# A nanobody against ferredoxin:thioredoxin reductase

How does a binder grip a surface that is part helix and part loop? On our target, ferredoxin:thioredoxin reductase, the helices mix greasy side chains with charged ones, while the loops expose polar backbone. Covering the greasy parts is generally favorable, but a polar group stripped of water needs a new partner.

Here is the target: MDAQELYEQLKKIQEARGYRFNADMSLTMPLMRSLLANRERYGYMACPCRLASGTFDSDRDIICPCEYRDADLDEFGSCFCGLYVTDEWNKNPELRTTVPERRPPEKLLAALGKK

And here is our starting nanobody: QVQLVESGGGVVQPGRSLRLSCAASGFTDIPIMMGWYRQAPGKQRELVARILIASGTTNYADSVKGRFTISRDNSKNTMYLQMNSLKPEDTAVYYCAAFGADGLAGEFDYWGQGTQVTVSS

Co-folded model of the target and the binder:
């Protein structure tokens, strides 16, 4: 499966549920490729923008689409990595702000200690 | 071949400003994230600032919050670090780093050669 095939499959499922992807394909396609690389590496599509522990039980919350996606979309218009966004976010660059890390600190500690 | 080239380092007095640049070339895809690290003599390399390219999200070390700003010029594939209110403690070699879609998960795979910043009276 390549990045374009993954995008088309996710688009069919996720847009039916009311989600939207970052409209800049020069940004979305590298994220799709990173998700596929994570699936090969770990057996699941861990978030491209977070350091994965490498075990399913420890990483469940950051398997894309992540546990934090809805709250980040509601508050900031974008998920942490910028793959899922609102229509308003796509249309209005002025609305694009930093998305703070919503993952609890205790889950981040191993990642910070590693790099 | 991927290359990251830093520029803009130098010697400045405390309280002054510098702007570092990182020119990136040779990437097949736009990087997932980019960042600045620094290493002072006798210390470990530490993260200074990071930008997640797709969301525009930025993160800073506590020691530089409010003084340093990371930014990116999409049209020039160049990342910047604006360093204001410089202190002697900011003296270090500053490295540009990037994580690409073809790299190791969650880790910076590509590094520049470094540029020296010296803050002294």
């Amino acid at each position: 499966m390549d990045a374009q095939e993954l995008y088309e499959q996710l688009k069919k499922i996720q847009e039916a549920r009311g989600y939207r992807f970052n409209a800049d394909m020069s940004l979305t396609m590298p994220l799709m490729r990173s998700l596929l690389a994570n699936r090969e590496r770990y057996g699941y599509m861990a978030c491209p923008c977070r350091l994965a522990s490498g075990t399913f039980d420890s990483d469940r919350d950051i398997i894309c689409p992540c546990e934090y996606r809805d709250a980040d979309l509601d508050e900031f218009g974008s998920c942490f990595c910028g793959l899922y966004v609102t229509d308003e976010w796509n249309k209005n660059p002025e609305l694009r702000t930093t998305v703070p890390e919503r993952r609890p600190p205790e889950k981040l500690l191993a990642a910070l200690g590693k790099k | 071949q991927v290359q990251l080239v830093e520029s803009g380092g130098g010697v400045v007095q405390p309280g002054r400003s510098l702007r570092l640049s990182c020119a990136a070339s040779g990437f097949t895809d736009i990087p997932i994230m980019m960042g600045w690290y620094r290493q002072a003599p006798g210390k470990q390399r530490e993260l200074v600032a990071r930008i997640l390219i797709a969301s525009g999200t930025t993160n800073y070390a506590d020691s530089v919050k409010g003084r340093f700003t990371i930014s990116r010029d999409n049209s020039k594939n160049t990342m910047y670090l604006q360093m204001n209110s410089l202190k002697p403690e900011d003296t270090a070699v500053y490295y540009c780093a990037a994580f690409g879609a073809d790299g190791l998960a969650g880790e910076f795979d590509y590094w520049g050669q470094g540029t020296q910043v010296t803050v002294s009276s």

Every structure and every effect on binding that follows is computed rather than measured. Residues are numbered sequentially along each chain, without an antibody numbering scheme. The nanobody's binding loops are CDR1, CDR2 and CDR3, and each candidate is built on, and compared with, the best so far: the working design.

## CDR2 and CDR3, beside target Thr98 and Arg41

We begin in CDR2 with glutamine in place of Thr58, which likely wins on predicted binding against the starting design. Threonine hydrogen-bonds to target Thr98 through both backbone and side chain. Glutamine keeps only the backbone bond, so the contacts do not explain the gain. We carry Gln58 forward.

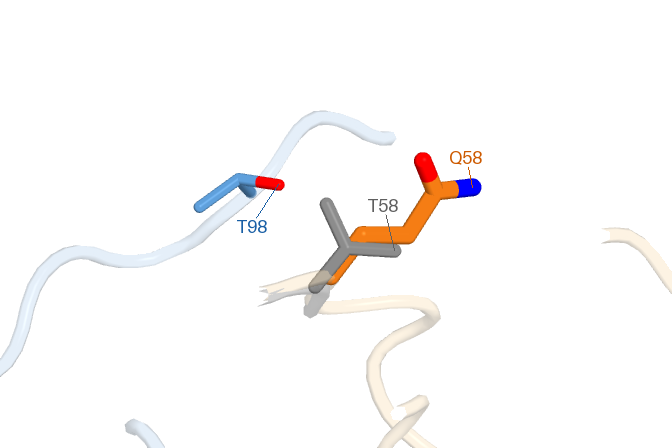
Glutamine (orange) in place of Thr58 (gray), beside target Thr98 (blue). Throughout, dashed lines are the polar contacts of just the one model drawn; the text goes by what most predictions agree on, which may be fewer bonds.

Now take proline in place of Leu104, in CDR3. Its computed consequence for complex formation is essentially nil. Both residues rest against target Arg41, suggesting that this contact does not need leucine's reach. The working design keeps leucine.

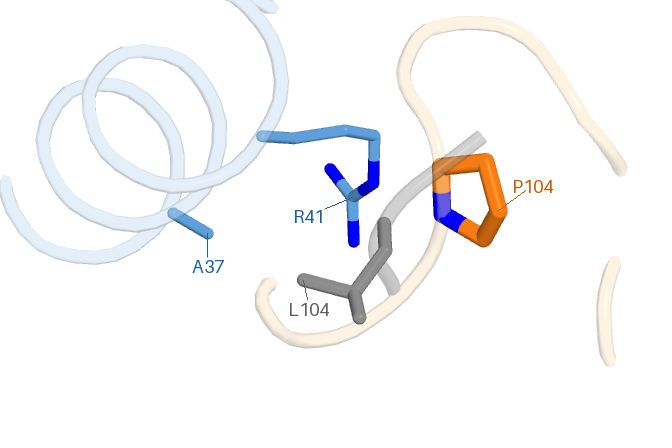
Proline in place of Leu104, with target Ala37 and Arg41.

Back in CDR2, phenylalanine in place of Thr57 is predicted to render the binder far less potent. Threonine lies against target Thr98 and hydrogen-bonds to the backbone of target Val99. The candidate has no reliable bound structure, but we can infer a difficulty: the ring cannot make that bond and demands more room. Thr57 stays.

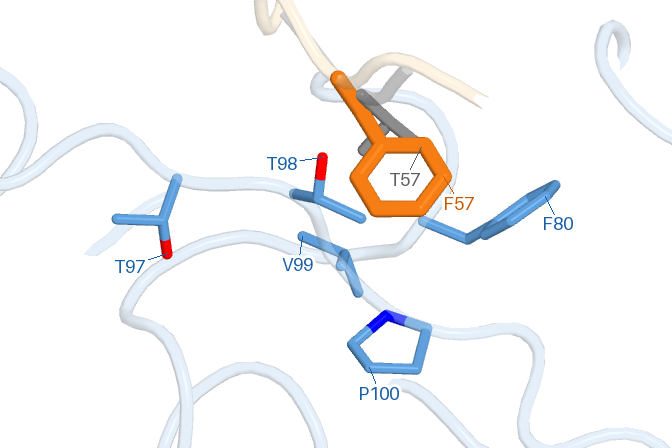
Phenylalanine in place of Thr57, laid onto the earlier pose near target Phe80, Thr98 and Val99.

Next, methionine in place of Ala101, together with alanine in place of Leu104, leaves the modelled binder far less sticky toward the target. The original residues touch target Pro30 and Arg41, respectively, and where their replacements sit is uncertain. Methionine may crowd the helix, or alanine may give up useful packing. We cannot separate the two, and we keep neither.

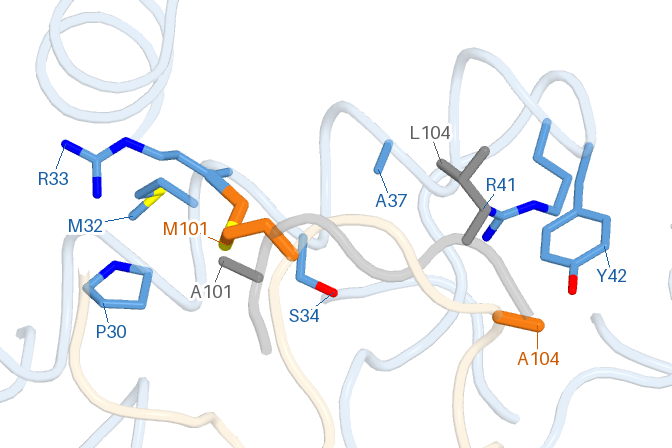
Methionine in place of Ala101 and alanine in place of Leu104, near target Pro30, Ser34 and Arg41.

## CDR3, around target Ser34 and Pro48

Tyrosine in place of Phe99, combined with proline in place of Leu104, is a predicted gain for binding. Phenylalanine grazes target Ser34 and Pro48, and tyrosine adds a light touch on target Asn38. Proline only brushes target Arg41 and Tyr42. Nearby, binder Ala101 shifts from target Pro30 to Ser34, and the backbone of binder Ala105 gains a hydrogen bond to target Tyr42.

Since proline alone made no difference, the comparison points toward tyrosine, though the two may cooperate to reseat the loop. Both enter the working design.

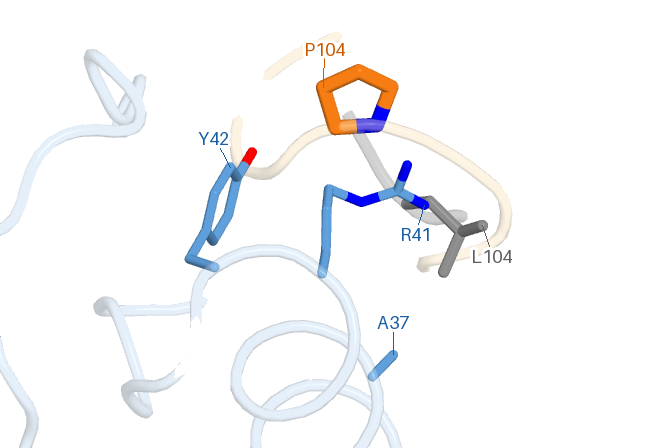
Proline in place of Leu104, with target Ala37, Arg41 and Tyr42.

Against this working design, methionine in place of Tyr99 likely wins on computed binding. The ring's glancing contacts give way to real packing against target Pro48. Binder Ile32 regains contact with target Pro30 and Ser34, and binder Ala101 returns from target Ser34 to Pro30, although binder Met33 loses target Cys49. A flexible, nonpolar chain plausibly fits here better than either aromatic ring. We carry Met99 forward.

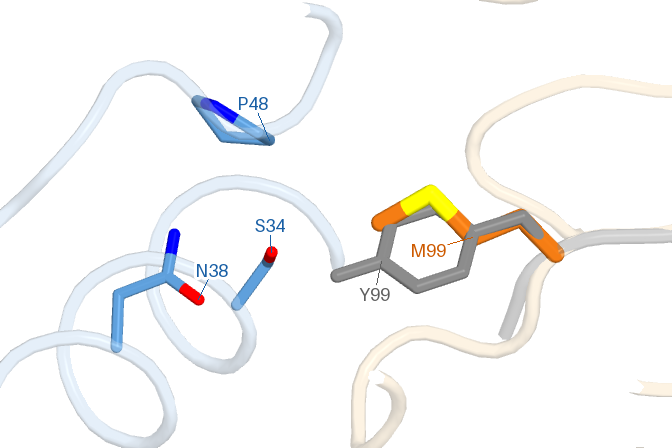
Methionine in place of Tyr99, with target Ser34, Asn38 and Pro48.

## CDR2 along the target's loops

What does leucine in place of Gln58 do to complex formation? The prediction is no real difference. The backbone hydrogen bond to target Thr98 persists, as it has with all three residues tried here, so that bond appears indifferent to the side chain. We stay with glutamine.

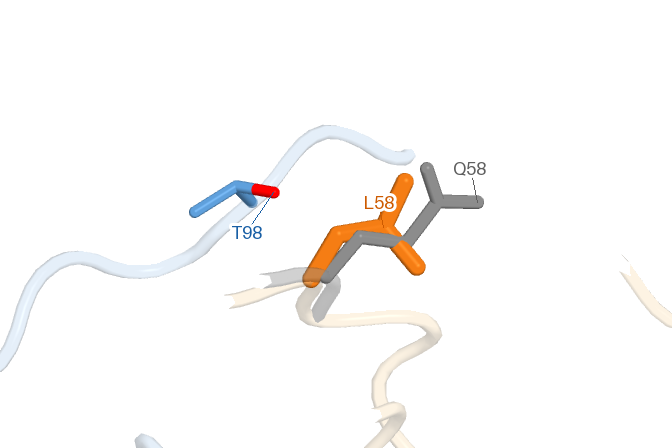
Leucine in place of Gln58, beside target Thr98.

Asparagine in place of Ser55 is expected to make the binder far less potent. Serine's hydroxyl hydrogen-bonds to the backbone of target Phe80, and the candidate cannot be placed on the target with confidence. Asparagine can form hydrogen bonds too, so polarity alone seems insufficient: its larger amide probably does not fit the same space. We keep serine.

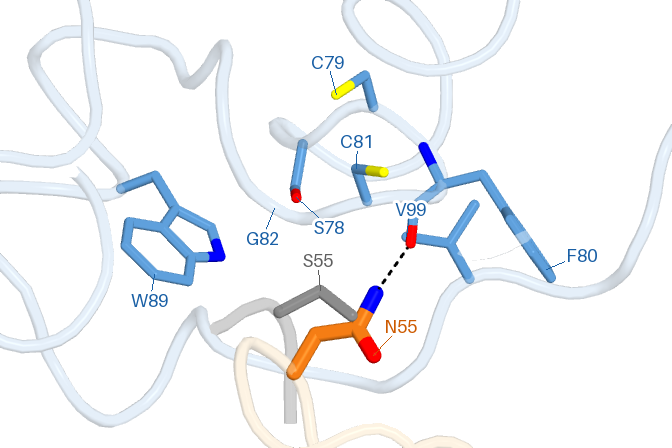
Asparagine in place of Ser55, near target Cys79, Phe80, Cys81 and Gly82.

## CDR1 between helix and loop

Leucine in place of Ile32 makes the modelled binder less sticky. Isoleucine spans target Pro30, Leu31, Ser34 and Pro48, whereas leucine reaches only the first two. Binder Met99 also loses its packing against target Pro48, as does binder Ala105 against target Tyr42. Leucine and isoleucine are isomers, so the position of the branch appears to matter, even for neighboring CDR3. Ile32 stays.

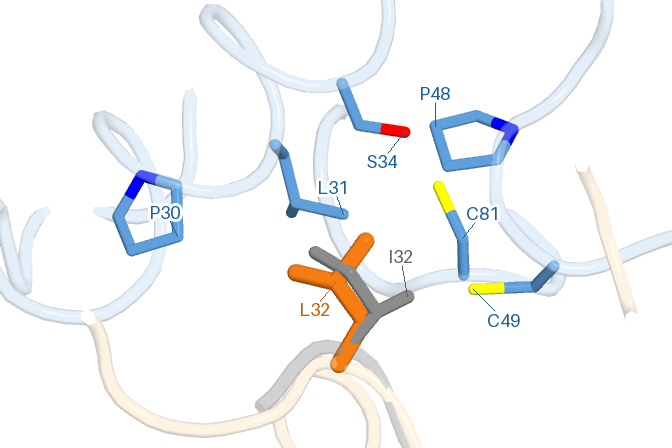
Leucine in place of Ile32, with target Pro30, Leu31, Ser34 and Pro48.

Proline in place of Ile32 is a large predicted loss for binding. We have no trustworthy complex to inspect, but proline's compact ring probably cannot bridge the target's helix and Pro48 as isoleucine does, and it may distort CDR1. Again we keep isoleucine.

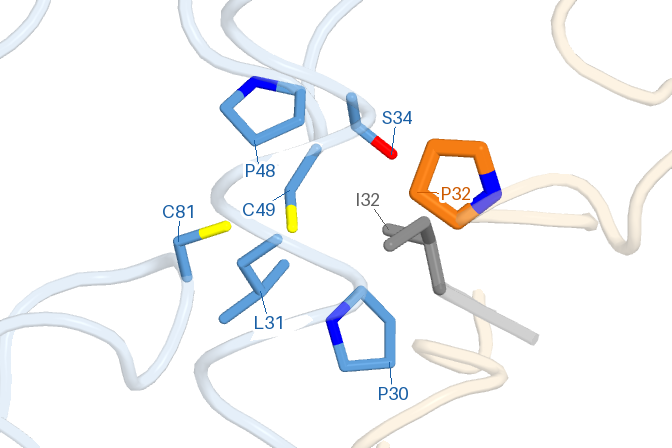
Proline in place of Ile32, with target Pro30, Leu31, Ser34 and Pro48.

## Backbone contacts of CDR3 and CDR2

Against the working design, threonine in place of Asp102 likely ties on predicted binding. The backbone bond to target Arg41 survives, threonine adds packing against target Ala37, and binder Ala101 gains a backbone bond to target Ser34. Notice that extra contacts need not bring an advantage, and that aspartate's charge seems dispensable. The mutation is not carried forward.

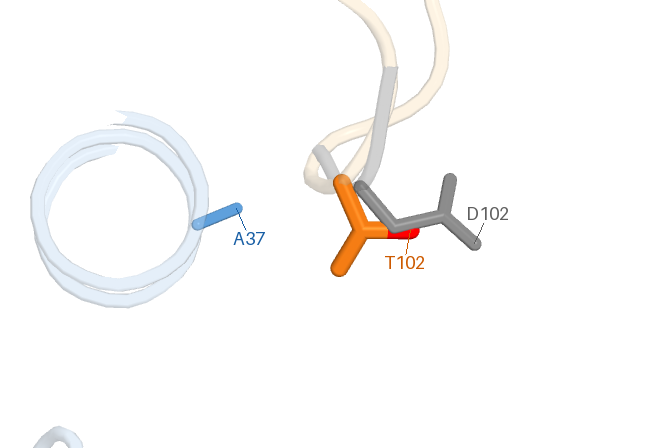
Threonine in place of Asp102, beside target Ala37.

Consider isoleucine in place of Ala54 together with methionine in place of Gly106. The computed consequence for complex formation is a large loss. Alanine sits against target Gly82, its backbone bonded to target Asn22, while glycine pairs backbone to backbone with target Pro48 and Arg50. The candidate yields no dependable arrangement. Added bulk could disrupt either close approach, so we cannot assign the blame, and both mutations are dropped.

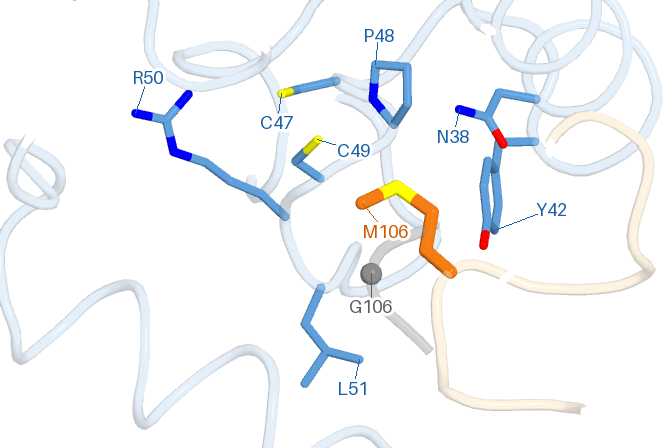
Methionine in place of Gly106, laid onto the earlier pose near target Pro48, Cys49 and Arg50.

Isoleucine in place of Ser55 is predicted to leave the binder far less potent. Its bound geometry is uncertain, but isoleucine has no hydroxyl to offer the backbone of target Phe80. With both a polar and a nonpolar replacement faring badly, we can infer that small size matters here, probably along with that bond. Ser55 stays.

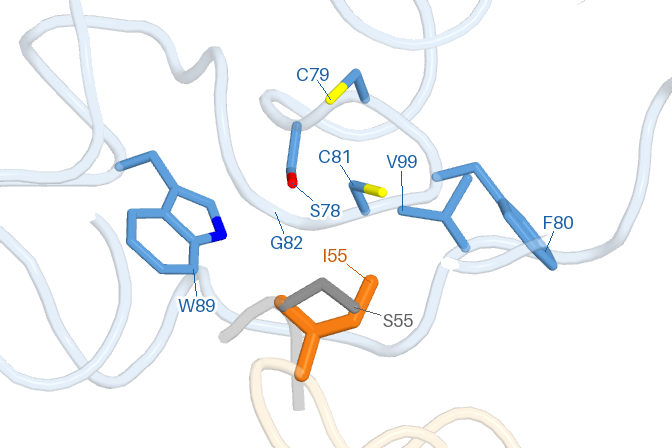
Isoleucine in place of Ser55, near target Cys79, Phe80, Cys81 and Gly82.

Arginine in place of Gly106 makes the modelled binder far less sticky. Arginine finds new partners, leaning on target Leu51 and hydrogen-bonding to the backbone of target Ala52, but glycine's backbone pairing with target Pro48 and Arg50 is gone. Binder Met99 also leaves target Pro48, and binder Asp102 and Pro104 lose their hold on target Arg41. Making room for a large side chain apparently displaces much of CDR3. We keep glycine.

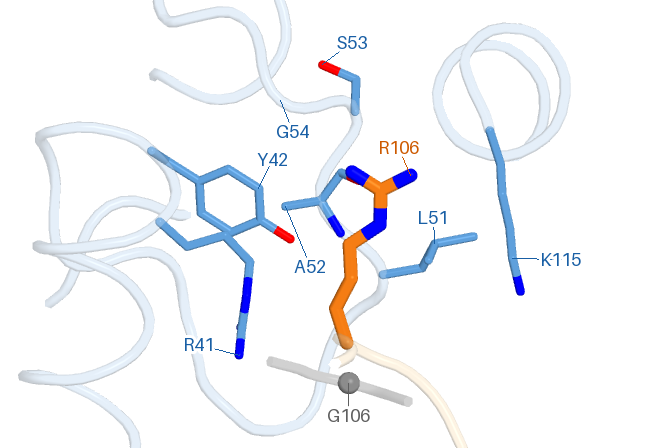
Arginine in place of Gly106, with the old binder laid onto the new pose, near target Arg41, Tyr42, Leu51 and Ala52.

## CDR1, from target Ser26 to Arg33

Valine in place of Ile30 is predicted to be binding-neutral. Isoleucine contacts target Ser26 and Leu27, while valine, one carbon smaller, keeps only Leu27. That suggests the contact with the serine contributes little. The working design retains isoleucine.

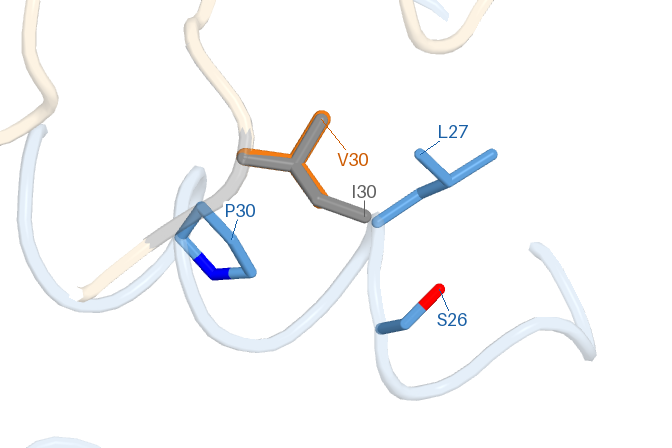
Valine in place of Ile30, with target Ser26, Leu27 and Pro30.

Against the working design, glycine in place of Asp29 likely loses on computed binding, and by a wide margin. Aspartate lies against target Pro30 and Arg33 and forms a salt bridge with the arginine. No convincing complex emerges with glycine, which removes both charge and packing and loosens the backbone. Any of those could contribute. Asp29 stays.

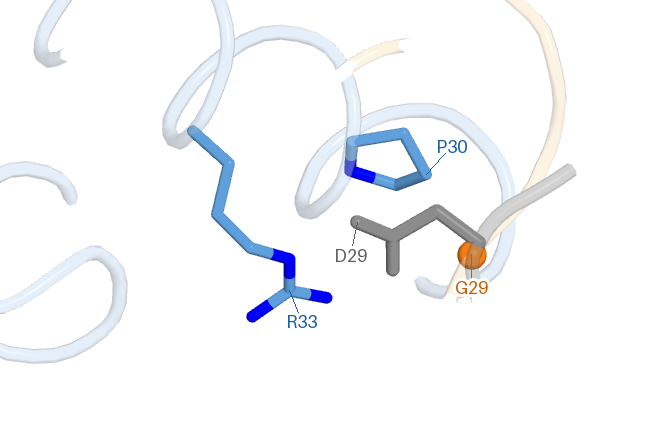
Glycine in place of Asp29, laid onto the earlier pose beside target Pro30 and Arg33.

## CDR3, at target Arg41 and Tyr42

For histidine in place of Gly103, the expected consequence for complex formation is a loss. Glycine's backbone hydrogen-bonds to target Arg41, whereas histidine merely skims target Ser34 and Arg41. The backbone bonds from binder Asp102 to target Arg41 and from binder Ala105 to target Tyr42 disappear too. Glycine may permit a turn that histidine cannot comfortably adopt, and we keep it.

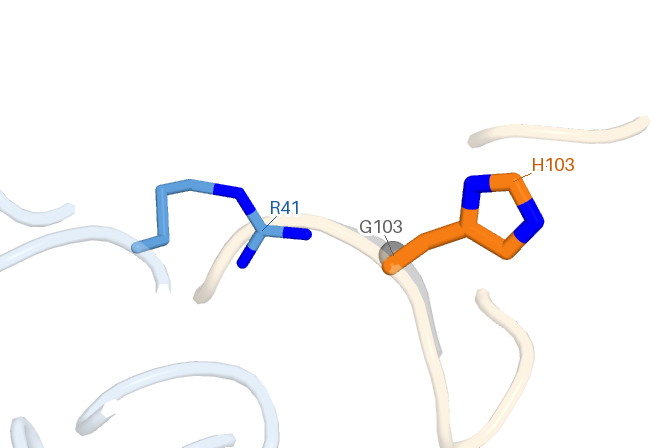
Histidine in place of Gly103, beside target Arg41.

Valine in place of Ala105 is predicted to render the binder less potent. Alanine nestles against target Tyr42 and bonds to it through the backbone, while valine contacts target Asn38 instead. Binder Met99 and Gly106 lose their contacts with target Pro48, and binder Pro104 loses target Arg41. Even a modest branch seems enough to shift the loop. Ala105 stays.

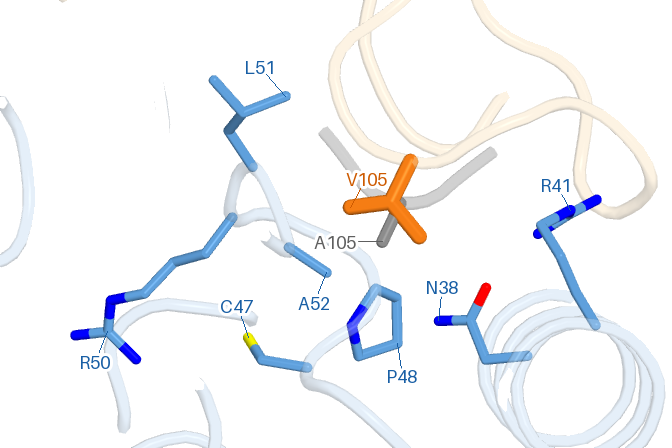
Valine in place of Ala105, near target Asn38, Arg41 and Pro48.

## The whole interface

The best design overall carries glutamine in place of Thr58, methionine in place of Phe99 and proline in place of Leu104. It is predicted to bind far better than the start, and its interface is modelled with confidence.

Here is its sequence: QVQLVESGGGVVQPGRSLRLSCAASGFTDIPIMMGWYRQAPGKQRELVARILIASGTQNYADSVKGRFTISRDNSKNTMYLQMNSLKPEDTAVYYCAAMGADGPAGEFDYWGQGTQVTVSS

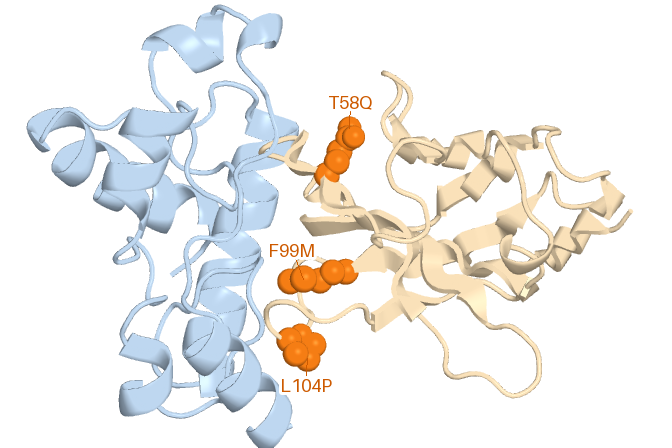
The final complex, with the target in pale blue, the binder in pale orange and the side chains that differ from the start as orange spheres.

So what does this target want? In the binder's CDR1, the predictions favor an aspartate at 29 facing target Arg33, and isoleucine's particular shape at 32, bridging helix and loop. In CDR2, they favor the small hydroxyl side chains of Ser55 and Thr57, which bond to target backbone. Glutamine or leucine does well at 58, for reasons the contacts leave open.

In CDR3, they favor a flexible, nonpolar methionine at 99 against target Pro48, with Gly103, Ala105 and Gly106 apparently keeping the binder's backbone close to target Arg41, Tyr42, Pro48 and Arg50. The model also shows binder Leu52 against target Cys49 and Phe80, and salt bridges from binder Lys76 to target Asp24 and binder Glu107 to target Lys115, though no mutation tests these.

Binder positions 30, 102 and 104 tolerate the single mutations tried. What the predictions advise against is stripping away Asp29, reshaping Ile32, or adding bulk at the small residues that make hydrogen bonds in CDR2 and CDR3.